# Side-chain changes in a minibinder against hemolysin-coregulated protein

The binder covers a largely hydrophobic surface of hemolysin-coregulated protein, formed by β-strands and their adjoining loops. Aliphatic and aromatic side chains make up much of this surface, with charged and polar groups among them. The binder is a helical miniprotein of 65 residues. All structures and binding outcomes described here come from computation, and none from experiment.

Target sequence: MQANTYLKYGDIKGETTAKDYEGMITLLSVDWGVGREITSFTGTAQDREASSTRLHDMTITKLQDKASTYLFKEATIGKGTDIQFYVTRQGDKVEEILKLELTDAMIANFNVVVNDDRPTETITISYTEMVMTVTPTDDDNNLEPKVVWGYSGVTGQKK

Starting binder sequence: GFRRRARRILRRARNEARSPEDFQRLFFQLLALFLNSLPRLNDADFDEFLRVAPGFHRAFNEFLQ

In silico complex, binder last:
Amino acid sequence: MQANTYLKYGDIKGETTAKDYEGMITLLSVDWGVGREITSFTGTAQDREASSTRLHDMTITKLQDKASTYLFKEATIGKGTDIQFYVTRQGDKVEEILKLELTDAMIANFNVVVNDDRPTETITISYTEMVMTVTPTDDDNNLEPKVVWGYSGVTGQKK
Amino acid sequence: GFRRRARRILRRARNEARSPEDFQRLFFQLLALFLNSLPRLNDADFDEFLRVAPGFHRAFNEFLQ
């Protein structure tokens, strides 16, 4: 089963057609890790505490789509917005595995690689808070309670 | 693989975490493992994540009591 990752970036429209995720932005990958410093060089954001143990920017890759020009505009003049990532799997229906809500997201870098094929875009996103929601389903297809976990990069504390 | 690593992170939360910051670090390790592994995960890996993440949340709630 292949995982699918969708991004809702404010009101920016992408090309996703999956039920319940229509018009979102389809991603190829998400790269998120620990041990890298978070930088506060964006011109419109408050200076954030930088540390080797803090929230790291999220880096995504996507194929060029109709959202690309609007995301590029956000990278140049955007003021920050709330965004959501969704990880789904295809079963009998599209099943949402994980939702990440990022607060005050700003695009820190927008890079394009142009090849023989459709261009690939690499986008680095900074944010001040992350809320994770996991929606488990047991083997009998009964809904399990959602698990919600929040973290503030500004305070370095669980919310 | 993914399932073994995810279970190890949960075991460390249960057995080794001594502060909210410890839980936060381990949680970030779990999230990073999951997100960075997505293209290679199979159904059993997803099922394991869906067991481990709620288990992690429960371990943290028990710690706070």

At the start, the binder's second helix lies against target residues including Trp32, Leu100 and Met132, while its third helix meets Arg89, Ile97, Val147 and Trp149. Each step makes one change to the reference, meaning the best design so far, and is judged against it.

## Step 1: methionine in place of Leu41

Methionine in place of the binder's Leu41 produces predicted binding equivalent to that of the reference. This loop leucine only grazes target Met1, and methionine finds no lasting partner. New contacts elsewhere, from binder Phe28 to target Thr53 and binder Phe49 to target Leu98, bring no net benefit, so leucine stays.

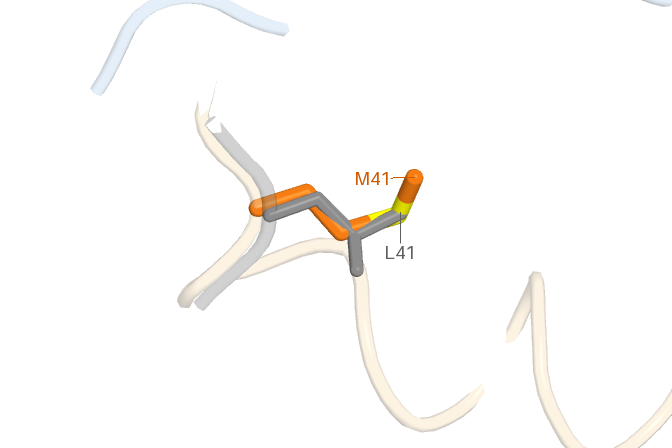
Methionine (orange) in place of Leu41 (gray), with no target residue (blue in close-ups) near enough to be drawn. Only one of the repeated predictions is pictured each time, with dashes for its possible hydrogen bonds; the text counts only contacts that most of the models share.

## Step 2: glutamine in place of Asp47

Glutamine in place of Asp47, in the binder's third helix, is expected to lower affinity sharply. Aspartate forms a salt bridge with target Arg89, which a neutral amide cannot reproduce. Loss of the charge is a plausible cause, although the variant cannot be placed reliably on the target and its contacts are unknown. Aspartate is retained.

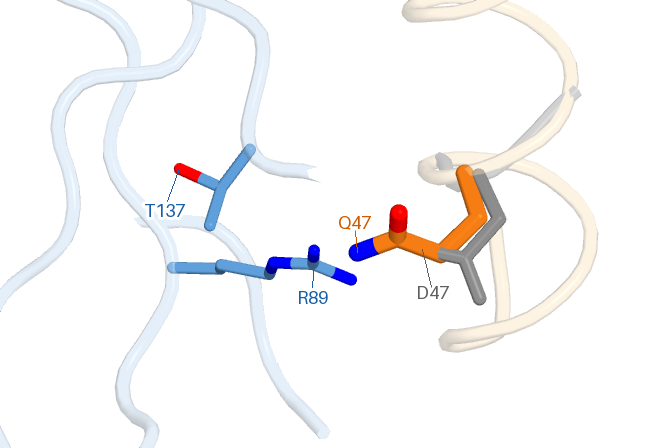
Glutamine in place of Asp47, overlaid on the earlier design's pose, with target Arg89 and Thr137.

## Step 3: phenylalanine in place of Arg25

If the binder takes phenylalanine in place of Arg25, its complex is predicted to form much more readily. Arginine at this second-helix position has no persistent target contact, whereas the ring rests against target Val34, Gly35 and Arg36. Binder Asp22 also gains a salt bridge to Arg36. The benefit probably combines new packing on this loop with removal of a positive charge near the target's arginine. This variant becomes the reference.

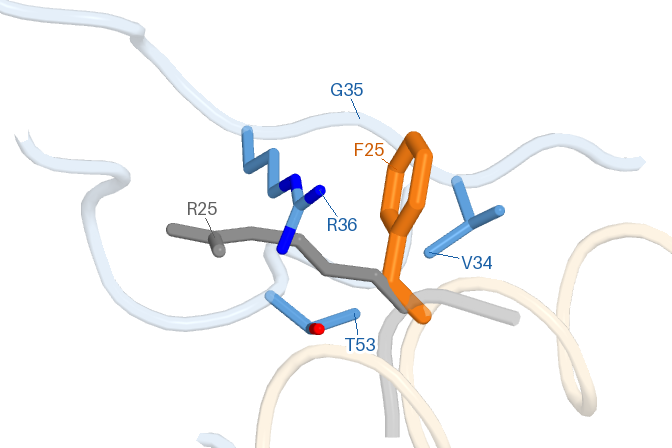
Phenylalanine in place of Arg25, with target Val34, Gly35, Arg36 and Thr53.

## Step 4: glutamine in place of His57

Assuming the binder acquires glutamine in place of His57, the modelled complex is more stable. Histidine in the third helix touches target Val147 and Trp149. Glutamine keeps only the Val147 contact here, and binder Phe27 now reaches that valine too. A flexible amide may fit more easily than a rigid ring, though the contacts do not clearly explain the gain. The change is carried forward.

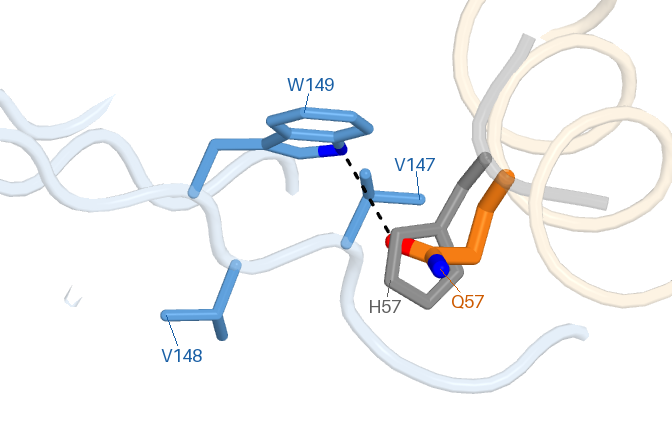
Glutamine in place of His57, with target Val147, Val148 and Trp149.

## Step 5: valine in place of Pro54

The binder receives valine in place of Pro54, and no net effect on binding is predicted. Proline in the third helix sits against target Val147. Valine instead meets target Pro136, as does binder Leu50. One small nonpolar contact seems to substitute for another, and the reference keeps proline.

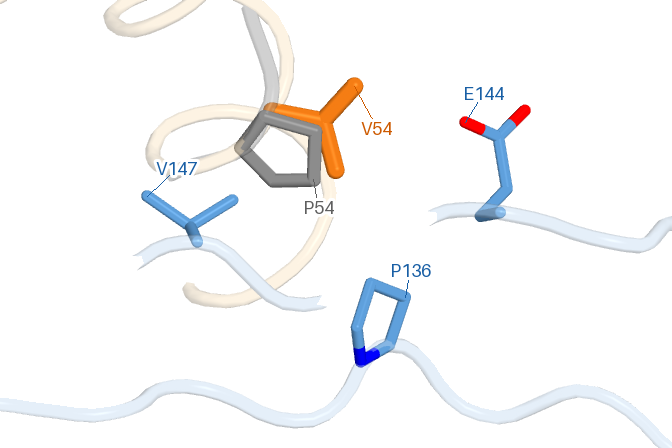
Valine in place of Pro54, with target Pro136, Glu144 and Val147.

## Step 6: serine in place of Ala32

With serine in place of Ala32, the binder appears in the model to bind just as tightly. Both small side chains lie against target Trp32 from the second helix, and serine adds a hydrogen bond to that residue's backbone. The bond may only repay the cost of taking the hydroxyl out of water. Alanine remains.

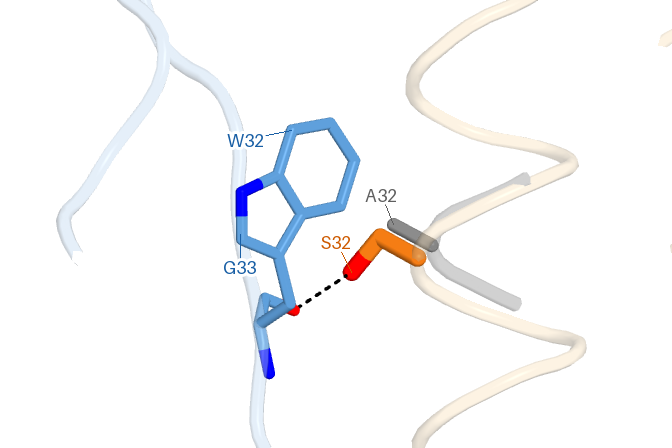
Serine in place of binder Ala32, with target Trp32 and Gly33.

## Step 7: tyrosine in place of Leu50

Tyrosine in place of the binder's Leu50 produces far looser predicted binding than the reference. Leucine in the third helix contacts target Ile97. Tyrosine preserves that contact and extends to target Pro136 and Thr137, while binder Phe34 also reaches Ile97. The added contacts do not account for the loss, but the larger ring may crowd the site or bury its hydroxyl unfavorably. Leucine is kept.

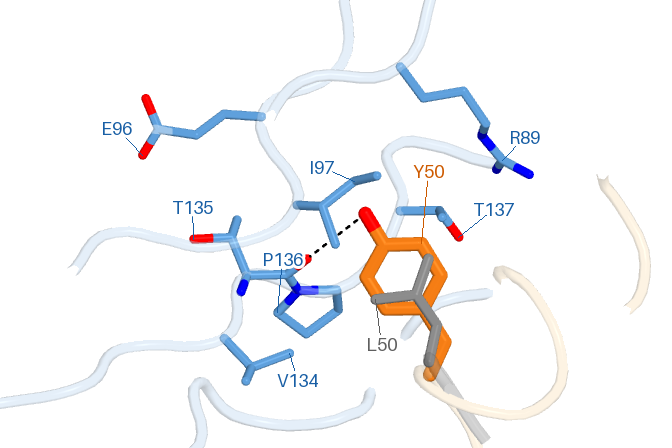
Tyrosine in place of Leu50, with target residues including Ile97, Pro136 and Thr137.

## Step 8: arginine in place of Phe25

Arginine in place of the binder's Phe25 is expected to lower affinity. Restoring the starting residue removes the packing against target Val34, Gly35 and Arg36, along with the salt bridge from binder Asp22 to Arg36. Binder Phe27 and Gln29 also lose touch with target Val147 and Val34, respectively. The reversal supports the interpretation of step 3, and phenylalanine stays.

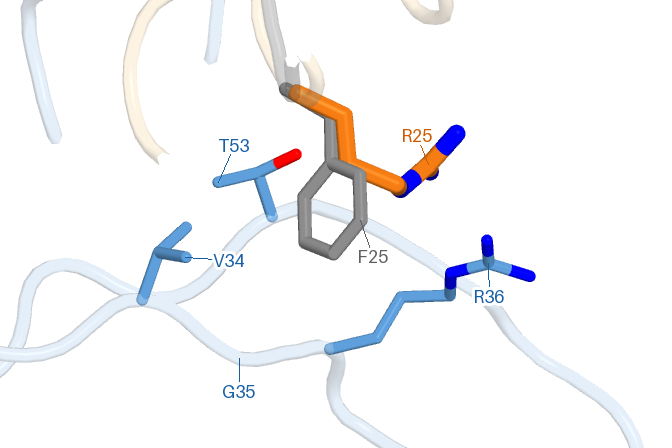
Arginine in place of Phe25, with target Val34, Gly35, Arg36 and Thr53.

## Step 9: tryptophan in place of Leu31

If the binder takes tryptophan in place of Leu31, the complex is predicted to form much less readily. This second-helix leucine nestles among target Trp32, Leu98, Leu100 and Met132. Tryptophan reaches target Trp149 but gives up both leucines, and binder Phe27 and Gln29 separate from target Met132 and Val34, respectively. The indole is probably too bulky for this hydrophobic site and disturbs its neighbors. The change is not adopted.

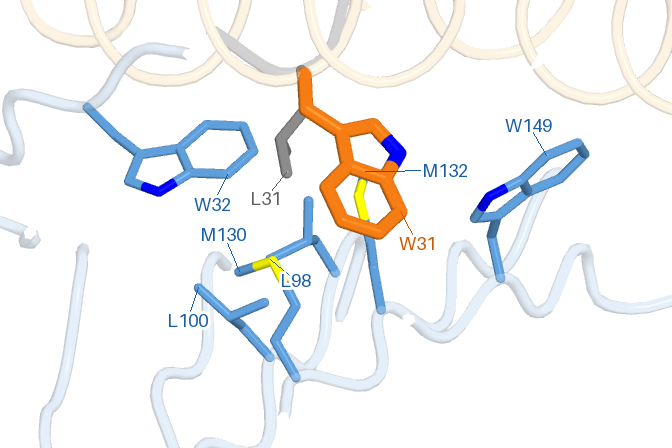
Tryptophan in place of Leu31, with target Trp32, Leu98, Leu100, Met130, Met132 and Trp149.

## Step 10: alanine in place of Leu35

Assuming the binder acquires alanine in place of Leu35, the computed complex is far less stable. One helical turn beyond position 31, leucine contacts target Val30, Trp32 and Leu100, of which alanine reaches only Trp32. The shorter side chain likely leaves a hydrophobic gap, and a new hydrogen bond from binder Asn36 to target Asp31 does not compensate. Leucine is retained.

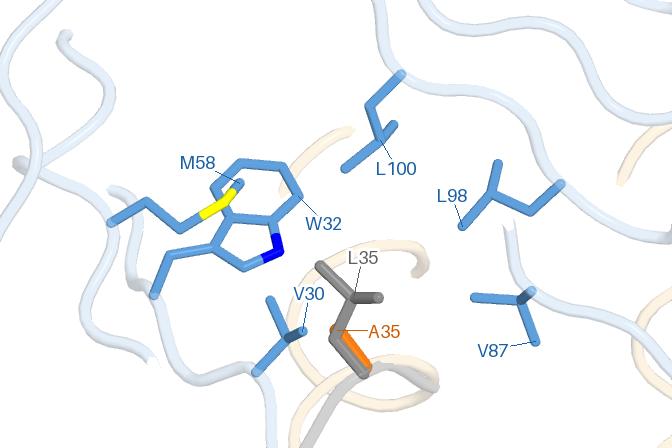
Alanine in place of Leu35, with target residues including Val30, Trp32 and Leu100.

## Step 11: methionine in place of Asp47

The binder receives methionine in place of Asp47, and the predicted result is impaired binding. The salt bridge to target Arg89 gives way to glancing contact with Arg89 and Thr137. Since both polar glutamine and nonpolar methionine fall short here, the negative charge is probably what matters. Aspartate again stays.

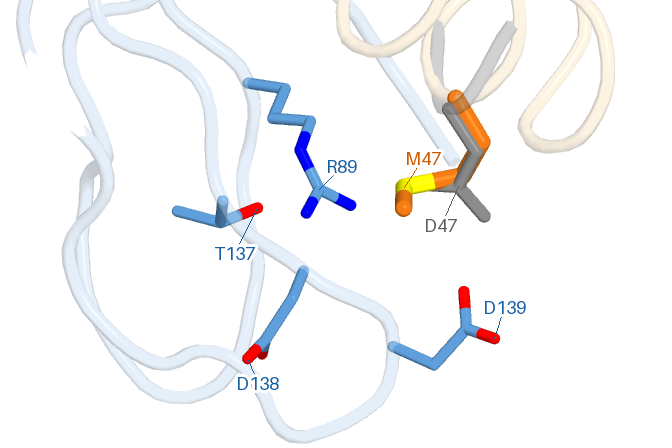
Methionine in place of Asp47, with target Arg89, Thr137, Asp138 and Asp139.

## Step 12: isoleucine in place of Phe46

With isoleucine in place of Phe46, the binder is predicted to bind more tightly. Isoleucine in the third helix keeps the ring's contacts with target Ala3, Arg89 and Ile97 and adds Gln2. Binder Asp43 gains a salt bridge and a backbone hydrogen bond with Arg89, and binder Pro39 meets target Ser29. The smaller side chain may let this end of the helix settle more favorably against the target. This variant is the new reference.

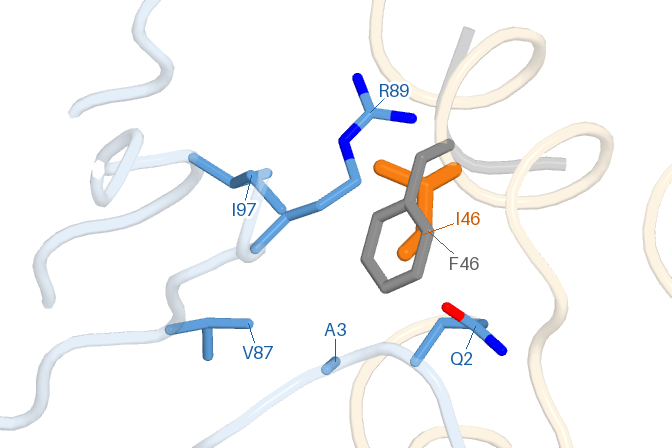
Isoleucine in place of Phe46, with target Gln2, Ala3, Val87, Arg89 and Ile97.

## Step 13: valine in place of Pro54

Valine in place of Pro54, now in a binder carrying Ile46, produces computed binding equivalent to that of the reference. Proline here touches target Pro136 and Val147, while valine touches only Pro136. Binder Pro39 and Ala53 lose their respective contacts with target Ser29 and Val134 at no evident cost. The outcome agrees with step 5, and proline remains.

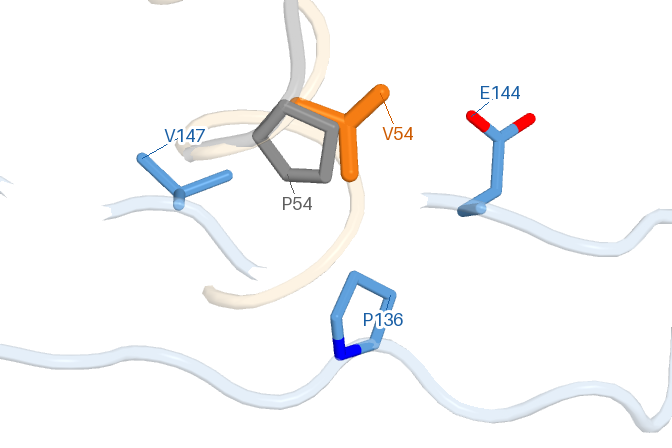
Valine in place of Pro54, beside target Pro136, Glu144 and Val147.

## Step 14: tyrosine in place of Phe28

Tyrosine in place of Phe28, in the binder's second helix, is expected to leave affinity intact. Both rings contact target Val34, Leu55 and Tyr151. Tyrosine trades target Trp32 for Thr53, Met132 and a hydrogen bond to the Gly150 backbone. Other contacts shift too, with binder Gln24 leaving Tyr151 and binder Phe27 leaving Met132. Gains and losses seem to cancel, so phenylalanine is kept.

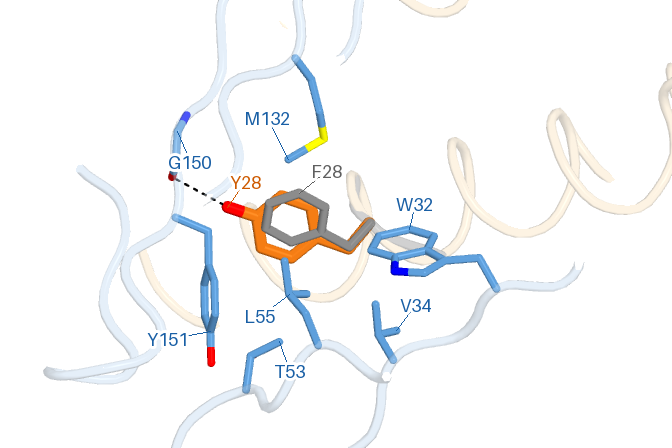
Tyrosine in place of Phe28, with target Trp32, Val34, Thr53, Leu55, Met132, Gly150 and Tyr151.

## Step 15: isoleucine in place of Gln57

If the binder takes isoleucine in place of Gln57, its complex is expected to form less readily. In the current reference, glutamine touches target Val147 and also forms a hydrogen bond with Trp149. Isoleucine lies against both but cannot make that bond. Despite some new packing elsewhere, binder Gln24 and Phe60 lose target Lys158, and binder Asp43 loses its backbone hydrogen bond with target Arg89. Together with step 4, this suggests that a flexible amide suits the site better than a ring or a branched hydrocarbon. Glutamine stays.

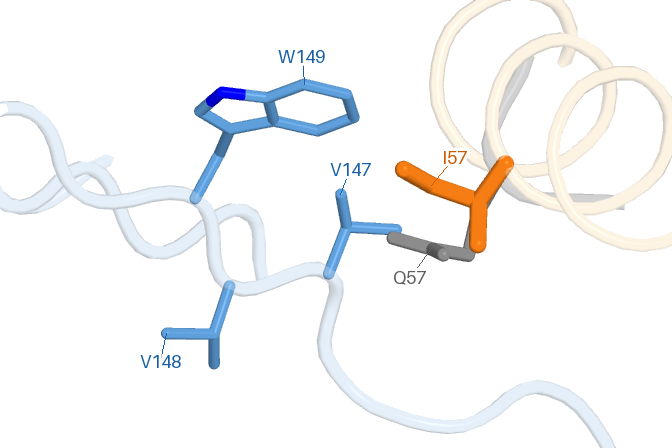
Isoleucine in place of Gln57, with target Val147, Val148 and Trp149.

## Step 16: histidine in place of Glu21

Assuming the binder acquires histidine in place of Glu21, the modelled complex is as stable as before. Glutamate, early in the second helix, only brushes target Arg36 and Thr53, and histidine only brushes Thr53. Neither seems to contribute much, and the reference is unchanged.

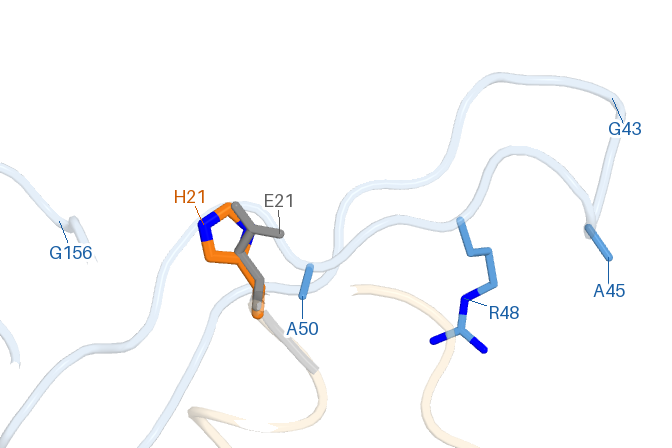
Histidine in place of Glu21, with target Gly43, Ala45, Arg48, Ala50 and Gly156.

## Step 17: asparagine in place of Asp22

The binder receives asparagine in place of Asp22, with no net effect on predicted binding. This second-helix aspartate forms a salt bridge with target Arg36 and rests against Phe41, whereas asparagine scarcely reaches Arg36. Contacts with target Lys158 and Ser29 also lapse elsewhere. The contacts do not explain this tolerance, which suggests that the salt bridge gained in step 3 matters less than the phenylalanine itself. Aspartate is retained.

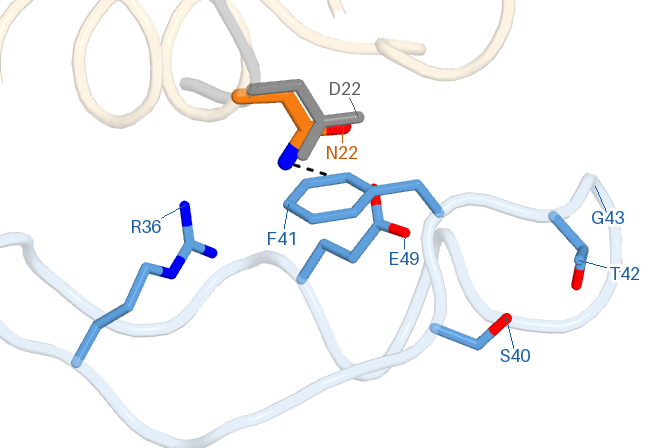
Asparagine in place of Asp22, with target residues including Arg36, Ser40 and Phe41.

## Step 18: tryptophan in place of Leu38

With tryptophan in place of Leu38, the binder appears in the model to bind less tightly. Leucine, late in the second helix, contacts target Val87. Tryptophan lies instead against target Ala3, Asn4 and Thr5, with a hydrogen bond to Thr5. Binder Pro39 loses target Ser29, and binder Asp43 loses its backbone hydrogen bond with target Arg89. The large ring probably cannot occupy the leucine's place and unsettles nearby contacts. Leucine stays.

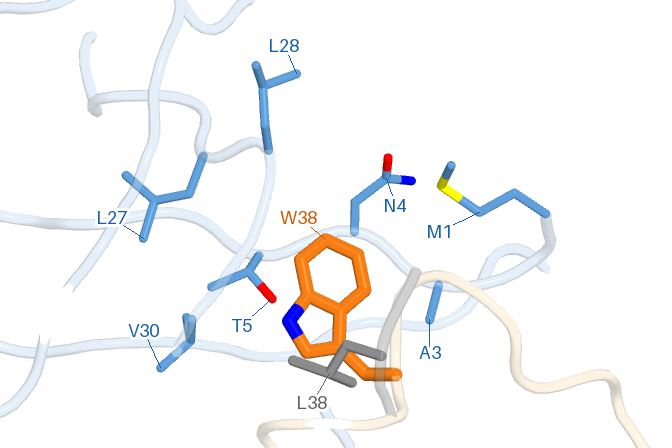
Tryptophan in place of Leu38, with target residues including Ala3, Asn4 and Thr5.

## Step 19: glycine in place of Phe56

Glycine in place of the binder's Phe56 produces much looser predicted binding than the reference. Phenylalanine lies against target Trp149, while glycine has no side chain and makes no lasting contact. Among other shifts, binder Phe27 and Leu31 lose target Val147 and Leu100, respectively. Lost aromatic packing and a more flexible third helix could both contribute. Phenylalanine is kept.

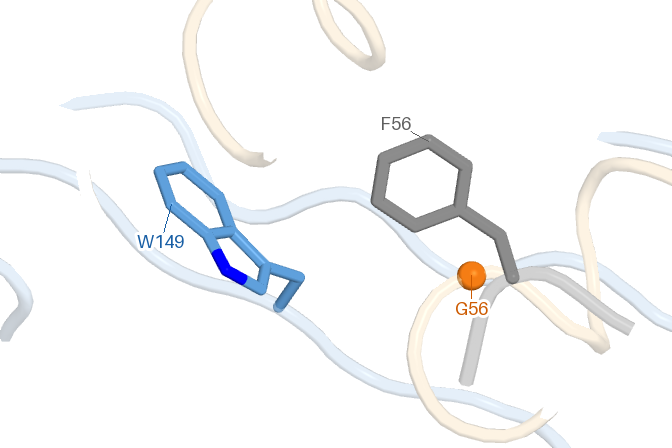
Glycine in place of Phe56, with target Trp149.

## The final design

The best design is the reference established in step 12. It carries phenylalanine in place of Arg25, isoleucine in place of Phe46 and glutamine in place of His57. Its predicted binding is far better than that of the starting design, and its interface is modelled with confidence.

Final binder sequence: GFRRRARRILRRARNEARSPEDFQFLFFQLLALFLNSLPRLNDADIDEFLRVAPGFQRAFNEFLQ

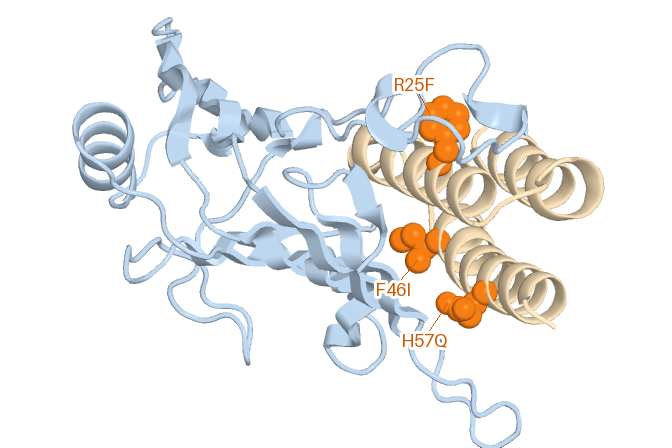
The whole final complex, with the target pale blue, the binder pale orange and the side chains that differ from the start as orange spheres.

## What this target wants from a binder

The predictions favor hydrophobic side chains matched in size to their sites. Leucines at binder positions 31 and 35 cover the patch around target Trp32 and Leu100, Leu38 meets target Val87, and Ile46 and Leu50 meet target Ile97. The aromatic residues examined at positions 31, 38, 46 and 50 all fare worse than these aliphatic ones. Phenylalanine is favored at position 25, against the target's Val34 to Arg36 loop, and at position 56, against target Trp149. Position 28 accepts either phenylalanine or tyrosine.

Among polar groups, the predictions favor a negative charge at binder position 47, facing target Arg89, and glutamine at position 57, beside target Val147 and Trp149. Binder positions 21, 22, 32, 41 and 54 tolerate the alternatives examined, so not every salt bridge or hydrogen bond improves predicted binding. The predictions argue against neutralizing Asp47, placing arginine at position 25 or isoleucine at position 57, cutting back Leu35 or Phe56, and adding bulk where a leucine already fits, even when the larger residue touches more of the target.